This lesson follows a nanobody as it is changed against translation initiation factor 5A from Archaea. Residue numbers simply count along each chain as shown.

Target sequence: MSKPSDLGSLKIGSYILLPHSDQPSGEPCRIVEYDTSKPGKHGAAKARIVAEGIFDGQKRPHVGPVSMQIHVPMINKKVGQIISMTGDTVQLMDSETFETIDVTLIDDEVQGKLENGQNVEYWVVMDKTKIMRIKT

Starting binder sequence: QVQLVESGGGLVQAGGSLRLSCGASGTFFEVEEMGWYRQASGKQRELVASIDSDGNTDYADSVKGRFTISRDNAKNTVYLQMNSLKPEDTAVYYCKALVWRGGKFSDYWGQGTQVTVSS

Here is the predicted structure of the unmutated complex.
């Protein structure tokens, strides 16, 4: 799920969906650089942004007028308990719903630090899931 | 790294037309925006027209309706069709490209091409 916004209302730390050749709905990213300029006295202001993909870590440029419509992804932050780890897959039980899910994407800061029984914060964005940090 | 090559300038009578072109060449780069700026003798450089990778255009008020910017993304080339030229359009015209390369933005400028409109 995402909602429309204008490019000029965003800032460093904002989330944005950017074009991706393999994903028609776009890739959810977090803005890490944001600069504006006016190319002429009467021209519309332009934003130059650099954003990092939440799931792939890749930097993506975007340039456009500050009035340009863009989409901001909904970030669903959830807590789950690790119940098993097999190969590249971490199985979580969500702490609110008790549903089990399999997650393969793990943030670099917690890679290799996960253990059965831990509570983790995981994010669901658009239809992708990633373990972000260890809780408590 | 990235070079801009301009062509199409010259001498033309008032009411005439010229077409400028500017091609970007190099390796492993993406052009995010291209445009044309001009500088008349004794004046500051000003935007004439720009076009981004999504096709959004911007024009100086003094050229709207007379000039058209267009882009061939496959060739990384931008064109400026200049119609109904006036002596006031006399200037050196510079191509500018905003380029993404090596994880950063850089601006590149062409060498400039003279456009002279005689009355």
């Amino acid at each position: 799920m995402s909602k429309p916004s204008d490019l000029g209302s965003l800032k460093i730390g904002s989330y944005i969906l950017l074009p991706h050749s393999d994903q028609p709905s776009g890739e959810p990213c977090r803005i890490v650089e944001y600069d504006t300029s006016k190319p002429g006295k009467h021209g519309a202001a332009k934003a130059r942004i650099v954003a990092e993909g939440i799931f792939d870590g890749q930097k993506r440029p975007h340039v456009g007028p500050v009035s340009m419509q863009i989409h901001v992804p909904m970030i669903n932050k959830k807590v789950g308990q690790i119940i098993s780890m097999t190969g590249d897959t971490v199985q979580l039980m969500d702490s609110e719903t008790f549903e089990t899910i399999d997650v393969t994407l793990i943030d670099d800061e917690v890679q290799g630090k996960l253990e059965n029984g831990q509570n983790v914060e995981y994010w669901v964005v658009m239809d992708k899931t990633k373990i972000m940090r260890i809780k408590t | 790294q990235v070079q801009l090559v301009e062509s199409g300038g010259g001498l033309v009578q008032a009411g005439g037309s010229l077409r400028l072109s500017c091609g970007a060449s190099g390796t492993f780069f993406e052009v995010e925006e291209m445009g044309w700026y001009r500088q008349a003798s004794g004046k500051q450089r000003e935007l004439v027209a720009s076009i981004d990778s999504d096709g959004n255009t911007d024009y100086a008020d003094s050229v709207k309706g007379r000039f058209t910017i267009s882009r061939d993304n496959a060739k990384n080339t931008v064109y400026l069709q200049m119609n109904s030229l006036k002596p006031e359009d006399t200037a050196v015209y510079y191509c500018k490209a905003l380029v993404w390369r090596g994880g950063k933005f850089s601006d590149y400028w062409g060498q400039g091409t003279q456009v002279t409109v005689s009355s």

Everything said below about structure or binding is computed, not measured: a model predicts each interface and judges binding from it.

## Candidate 1: E32M with G103L

Taken on their own, these two replacements are predicted to disfavor binding strongly, so the working design stays as it is. In the working design, the binder's Glu32, in CDR1, rests against the target's Pro61 and Val63, while Gly103, in CDR3, has no lasting contact. With both changed, the model no longer settles on a docked arrangement. Methionine is nonpolar and might seem suited to Pro61 and Val63, so the contacts do not explain the loss.

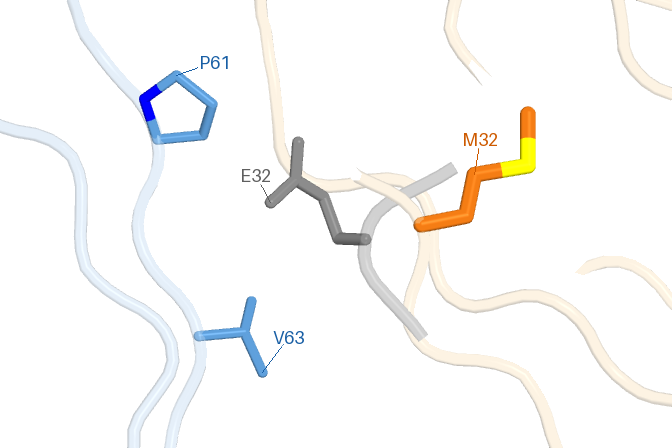
Close-up of E32M near the target's Pro61 and Val63, laid onto the earlier pose, with the old side chain gray, the new one orange and the target's residues blue. Only one of the repeated predictions is pictured each time, with dashes for its possible hydrogen bonds; the text counts only contacts that most of the models share.

## Candidate 2: W100L with F105Y

The variant carrying both replacements is predicted to be a much weaker binder than the working design, which is kept. Both positions are in CDR3. The binder's Trp100 covers the target's Val50, Lys59 and Pro61; Phe105 lies across Arg48, Ile49, Val50, Pro61 and Val63. After the change, no docking can be trusted. Leucine gives up an aromatic ring and tyrosine adds a polar hydroxyl, and either could plausibly hurt here; the pair does not tell us which matters more.

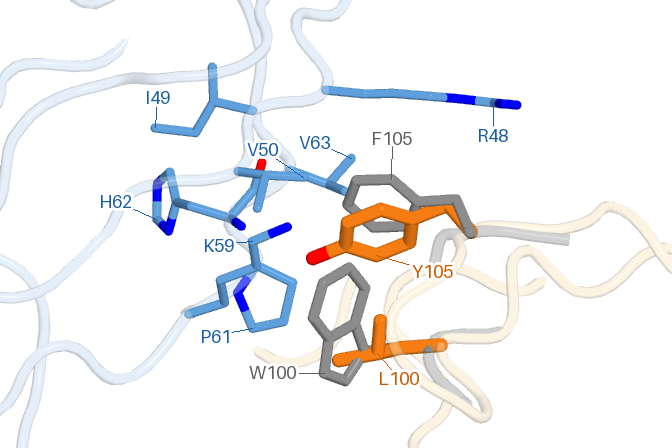
Close-up of W100L and F105Y, laid onto the earlier pose, near the target's Arg48, Val50, Lys59, Pro61 and Val63.

## Candidate 3: D54S with F105L

This variant's affinity for the target is estimated to be far lower than that of the working design, which carries on unchanged. The binder's Asp54, in CDR2, only grazes the target's His62 and Met68, whereas Phe105 has the broad CDR3 contact just described. The predicted docking is lost again. Leucine is nonpolar but has no aromatic ring, which may be part of the reason, though D54S came along with it.

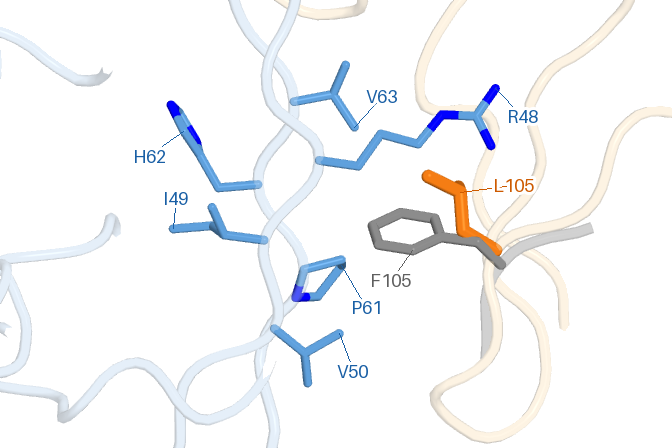
Close-up of F105L, laid onto the earlier pose, near the target's Arg48, Ile49, Val50, Pro61 and Val63.

## Candidate 4: E32D with D52T

After E32D and D52T, the binder is expected to hold on to the target about as tightly as the working design does, and the working design is not replaced. In CDR1, Asp32 still rests against the target's Pro61 and Val63. In CDR2, the binder's Asp52 had a salt bridge with the target's Lys46; Thr52 merely brushes Lys46 and Val63. An uncharged threonine cannot form that salt bridge, so the bridge may add little to predicted binding, unless E32D makes up for its loss.

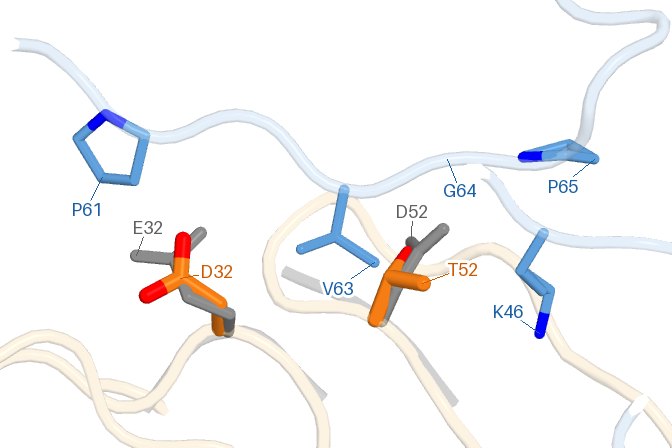
Close-up of E32D and D52T near the target's Lys46, Pro61, Val63, Gly64 and Pro65.

## Candidate 5: E32F, D52R, D54Y and D58A

Taken together, these four replacements appear, in the model, to disfavor binding strongly, and none is carried forward. In the working design, the binder's Glu32 meets the target's Pro61 and Val63, Asp52 pairs with Lys46, Asp54 grazes His62 and Met68, and Asp58, also in CDR2, lightly meets Pro39, Gly43 and Ala44. None of these contacts can be followed into the variant, whose docking is uncertain. D52R is a likely contributor, since it puts a positive charge where the target already has one in Lys46.

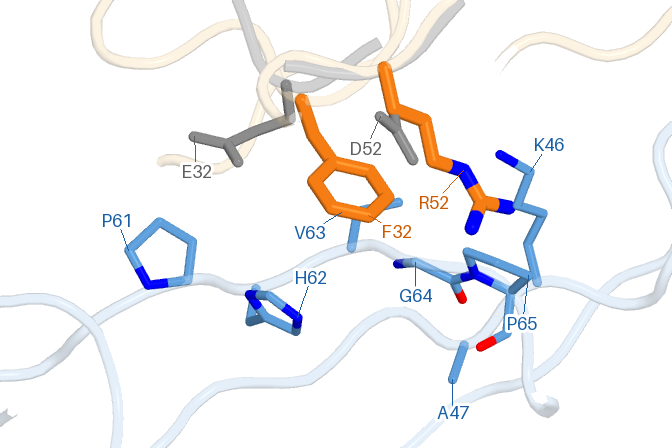
Close-up of E32F and D52R, laid onto the earlier pose, near the target's Lys46, Pro61, Val63 and Pro65.

## Candidate 6: D52F, N56W, D58W and F105V

The variant with these four replacements is predicted to be a far weaker binder than the working design, which remains in place. Three changes fall in CDR2: the binder's Asp52 pairs with the target's Lys46, Asn56 lightly touches Lys46 and Pro65, and Asp58 sits near Pro39, Gly43 and Ala44. The fourth swaps the large CDR3 Phe105 for valine. No dependable docking results. Valine is much smaller than phenylalanine and probably covers less of the target, but the three bulky CDR2 changes may matter as much.

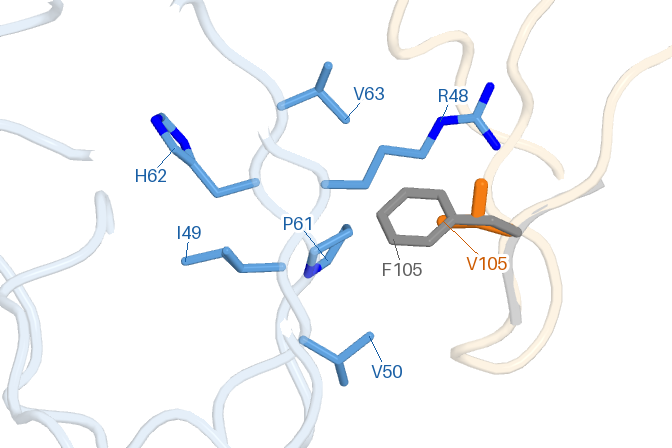
Close-up of F105V, laid onto the earlier pose, near the target's Arg48, Ile49, Val50, Pro61 and Val63.

## Candidate 7: D52N, N56G, D58N and L98M

The affinity of this variant is estimated to be far below that of the working design, which is retained. The binder's Asp52, Asn56 and Asp58 have the CDR2 contacts already described, and Leu98, in CDR3, rests against the target's Arg48 and Val63. The model cannot place the variant with confidence. D52N removes the charge that pairs with Lys46, but D52T did so too, at no clear cost in its own pairing, so that loss alone is an unlikely cause.

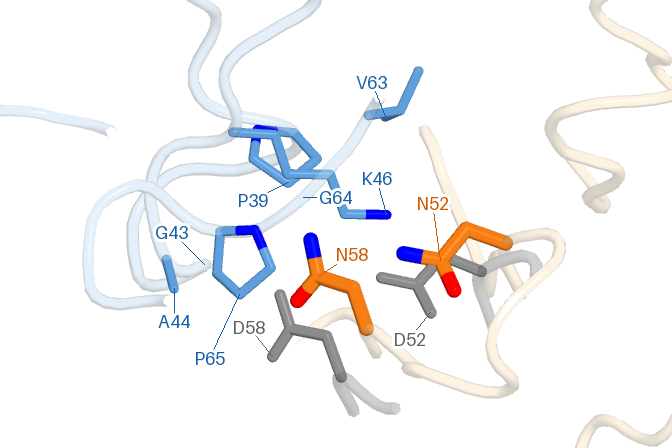
Close-up of D52N and D58N near the target's Pro39, Gly43, Ala44, Lys46 and Val63.

## Candidate 8: E32F with E33Q

After E32F and E33Q, the binder is predicted to hold on to the target much more loosely than the working design does, and the working design stands. Both changes are in CDR1. The binder's Glu32 rests against the target's Pro61 and Val63, and its neighbor Glu33 forms a salt bridge with Lys46. The docked arrangement does not survive in the model. Glutamine is uncharged and cannot keep that salt bridge, a plausible cause that E32F prevents us from isolating.

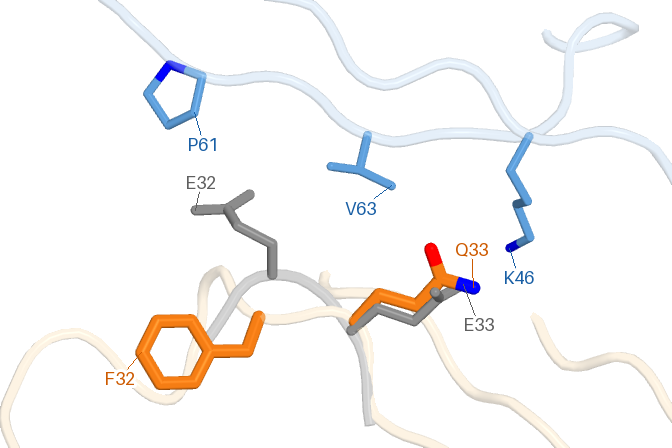
Close-up of E32F and E33Q, laid onto the earlier pose, near the target's Lys46, Pro61 and Val63.

## Candidate 9: F28G with E32L

Taken on their own, these two CDR1 replacements are predicted to favor binding, and both enter the working design. The binder's residue 28 has no lasting contact with the target before or after. Leu32 keeps the contact that Glu32 had with the target's Pro61 and Val63, while Asp52 loses its salt bridge with Lys46. A nonpolar leucine probably suits a proline and a valine better than a charged glutamate does, though F28G may also contribute.

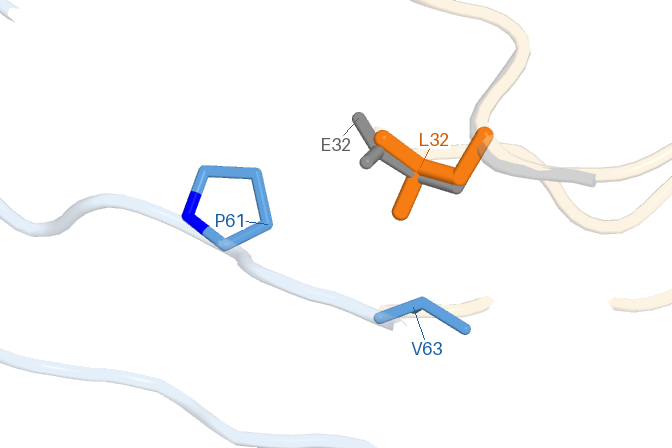
Close-up of E32L near the target's Pro61 and Val63.

## Candidate 10: L32T with D107Q

The variant with L32T and D107Q is predicted to be a weaker binder than the working design, which keeps Leu32 and Asp107. In CDR1, Thr32 still meets the target's Pro61 but not Val63. In CDR3, the binder's Asp107 had a salt bridge with the target's Arg48; Gln107 has no lasting contact. Leu98 also loses Val63, though Asp52 regains its salt bridge with Lys46. The drop may reflect less nonpolar contact, a lost charge pair, or both.

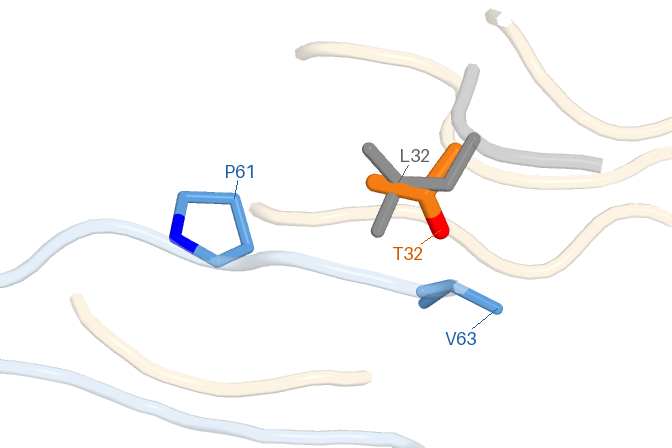
Close-up of L32T near the target's Pro61 and Val63.

## Candidate 11: E30I with D54Y

This variant's affinity is estimated to be higher than that of the working design, so both replacements are adopted. In CDR1, the binder's Glu30 only grazed the target's Pro61, and Ile30 makes no lasting contact. In CDR2, Asp54 had slight contact with His62 and Met68; Tyr54 lies firmly against His20, His62 and Met68. The salt bridge between Asp107 and Arg48 is lost. Tyrosine's larger, aromatic side chain offers more surface, which probably helps.

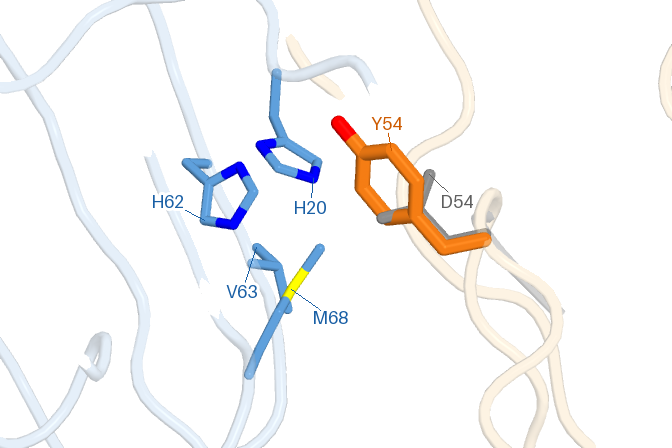
Close-up of D54Y near the target's His20, His62, Val63 and Met68.

## Candidate 12: S50R, Y54R, F105E and D107G

After these four replacements, the binder is expected to hold on to the target far more loosely than the working design does, and all four are dropped. In the working design, the binder's Ser50, in CDR2, grazes the target's Lys46, Tyr54 covers His20, His62 and Met68, Phe105 spans Arg48 to Val63, and Asp107 lightly touches Arg48. The model finds no reliable docking for the variant. F105E places a charge against largely nonpolar residues, a likely part of the trouble.

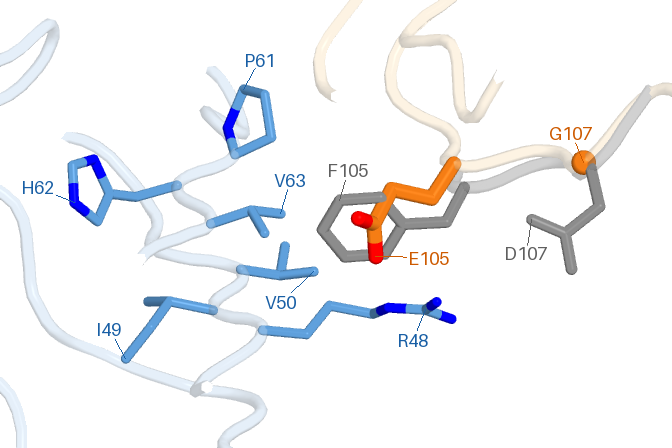
Close-up of F105E and D107G, laid onto the earlier pose, near the target's Arg48, Ile49, Val50, Pro61 and Val63.

## Candidate 13: S50K with F105I

Taken as a pair, S50K and F105I are predicted to disfavor binding strongly, so the working design does not change. This time the docking can be read. The binder's Lys50 rests against the target's Pro39, and Ile105 keeps Arg48, Val50 and Pro61 but loses Ile49 and Val63. Tyr54 loses His20 and Asn56 loses Pro65. Salt bridges from Asp52 to Lys46 and from Asp107 to Arg48 return, yet do not rescue the design. Isoleucine's smaller, non-aromatic side chain may account for some of the loss.

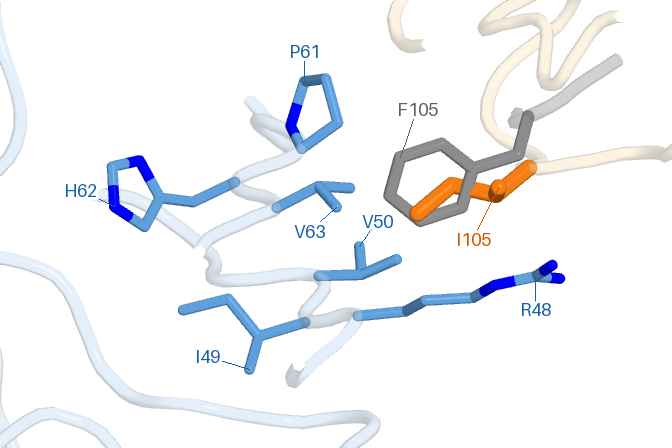
Close-up of F105I near the target's Arg48, Ile49, Val50, Pro61 and Val63.

## Candidate 14: D52T, N56Y, R101Q and G103L

The variant with these four replacements is predicted to be a stronger binder than the working design, and all four are carried forward. In CDR2, the binder's Thr52 grazes the target's Val63, where Asp52 also brushed Gly64 and Pro65; Tyr56 rests against Pro65, as Asn56 did. In CDR3, residue 101 has no lasting contact before or after, while Leu103 now grazes Lys59. Tyr54 gains a hydrogen bond to the backbone of Val63, and Asp107 regains its salt bridge with Arg48, though Leu32 and Phe105 both lose Val63. The new polar contacts may outweigh those losses; no single replacement can take the credit.

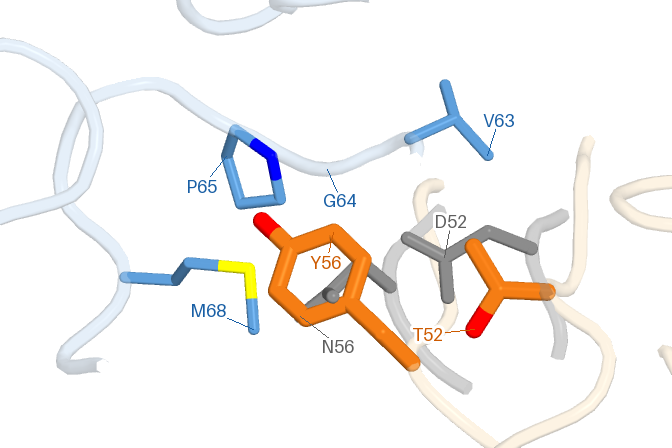
Close-up of D52T and N56Y near the target's Val63, Gly64, Pro65 and Met68.

## Candidate 15: L32F with D107E

The affinity of this variant is estimated to be far lower than that of the working design, which keeps Leu32 and Asp107. In CDR1, Phe32 meets the target's Pro61 and regains Val63; in CDR3, Glu107 keeps the salt bridge with Arg48. Phe105 regains Val63 but loses Ile49, and Tyr54 loses His20. The binder's Lys96 also moves away from the like-charged Arg48, which should help if anything. These contacts do not explain so large a drop.

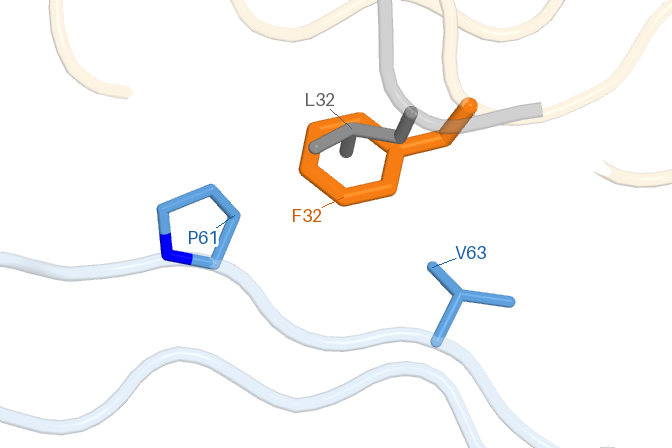
Close-up of L32F near the target's Pro61 and Val63.

## What this target wants from a binder

The best design overall is the working design left by candidate 14, predicted to bind far better than the starting binder. It carries F28G, E30I, E32L, D52T, D54Y, N56Y, R101Q and G103L.

Final binder sequence: QVQLVESGGGLVQAGGSLRLSCGASGTGFIVLEMGWYRQASGKQRELVASITSYGYTDYADSVKGRFTISRDNAKNTVYLQMNSLKPEDTAVYYCKALVWQGLKFSDYWGQGTQVTVSS

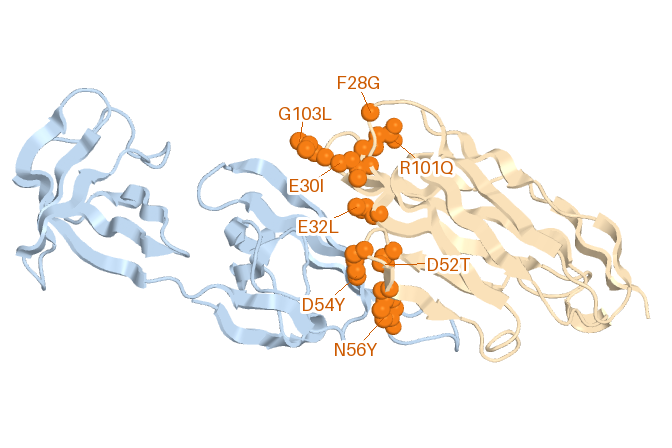
The whole final complex, with the target pale blue, the binder pale orange and the side chains that differ from the start shown as orange spheres.

The predictions favor a broad nonpolar and aromatic contact, framed by a few charge pairs. At its center is the binder's Phe105, against the target's Arg48, Ile49, Val50 and Pro61. Tyrosine, leucine, valine, glutamate and isoleucine there all came with large predicted losses, always alongside other changes, so keeping phenylalanine is the safer choice. Trp100 and Leu98 support it, and the only variants that changed them also fared badly.

Position 32 faces Pro61 and favors leucine. Threonine did worse in its pairing, and methionine and phenylalanine appeared only in variants that lost heavily, so being nonpolar is not enough. Tyrosine at 54 suits His20, His62 and Met68, and tyrosine at 56 suits Pro65, though each arrived with other replacements.

Among charges, Glu33 facing Lys46 and Asp107 facing Arg48 are worth keeping, with some doubt: one improvement came while the Asp107 salt bridge was absent, and glutamate at 107 kept the bridge in a variant that did badly. Position 52 does not seem to need its negative charge, since threonine is accepted there. The predictions give reason to avoid adding positive charge near Lys46, as arginine at 52 and arginine or lysine at 50 appeared only in variants with large losses, though never alone.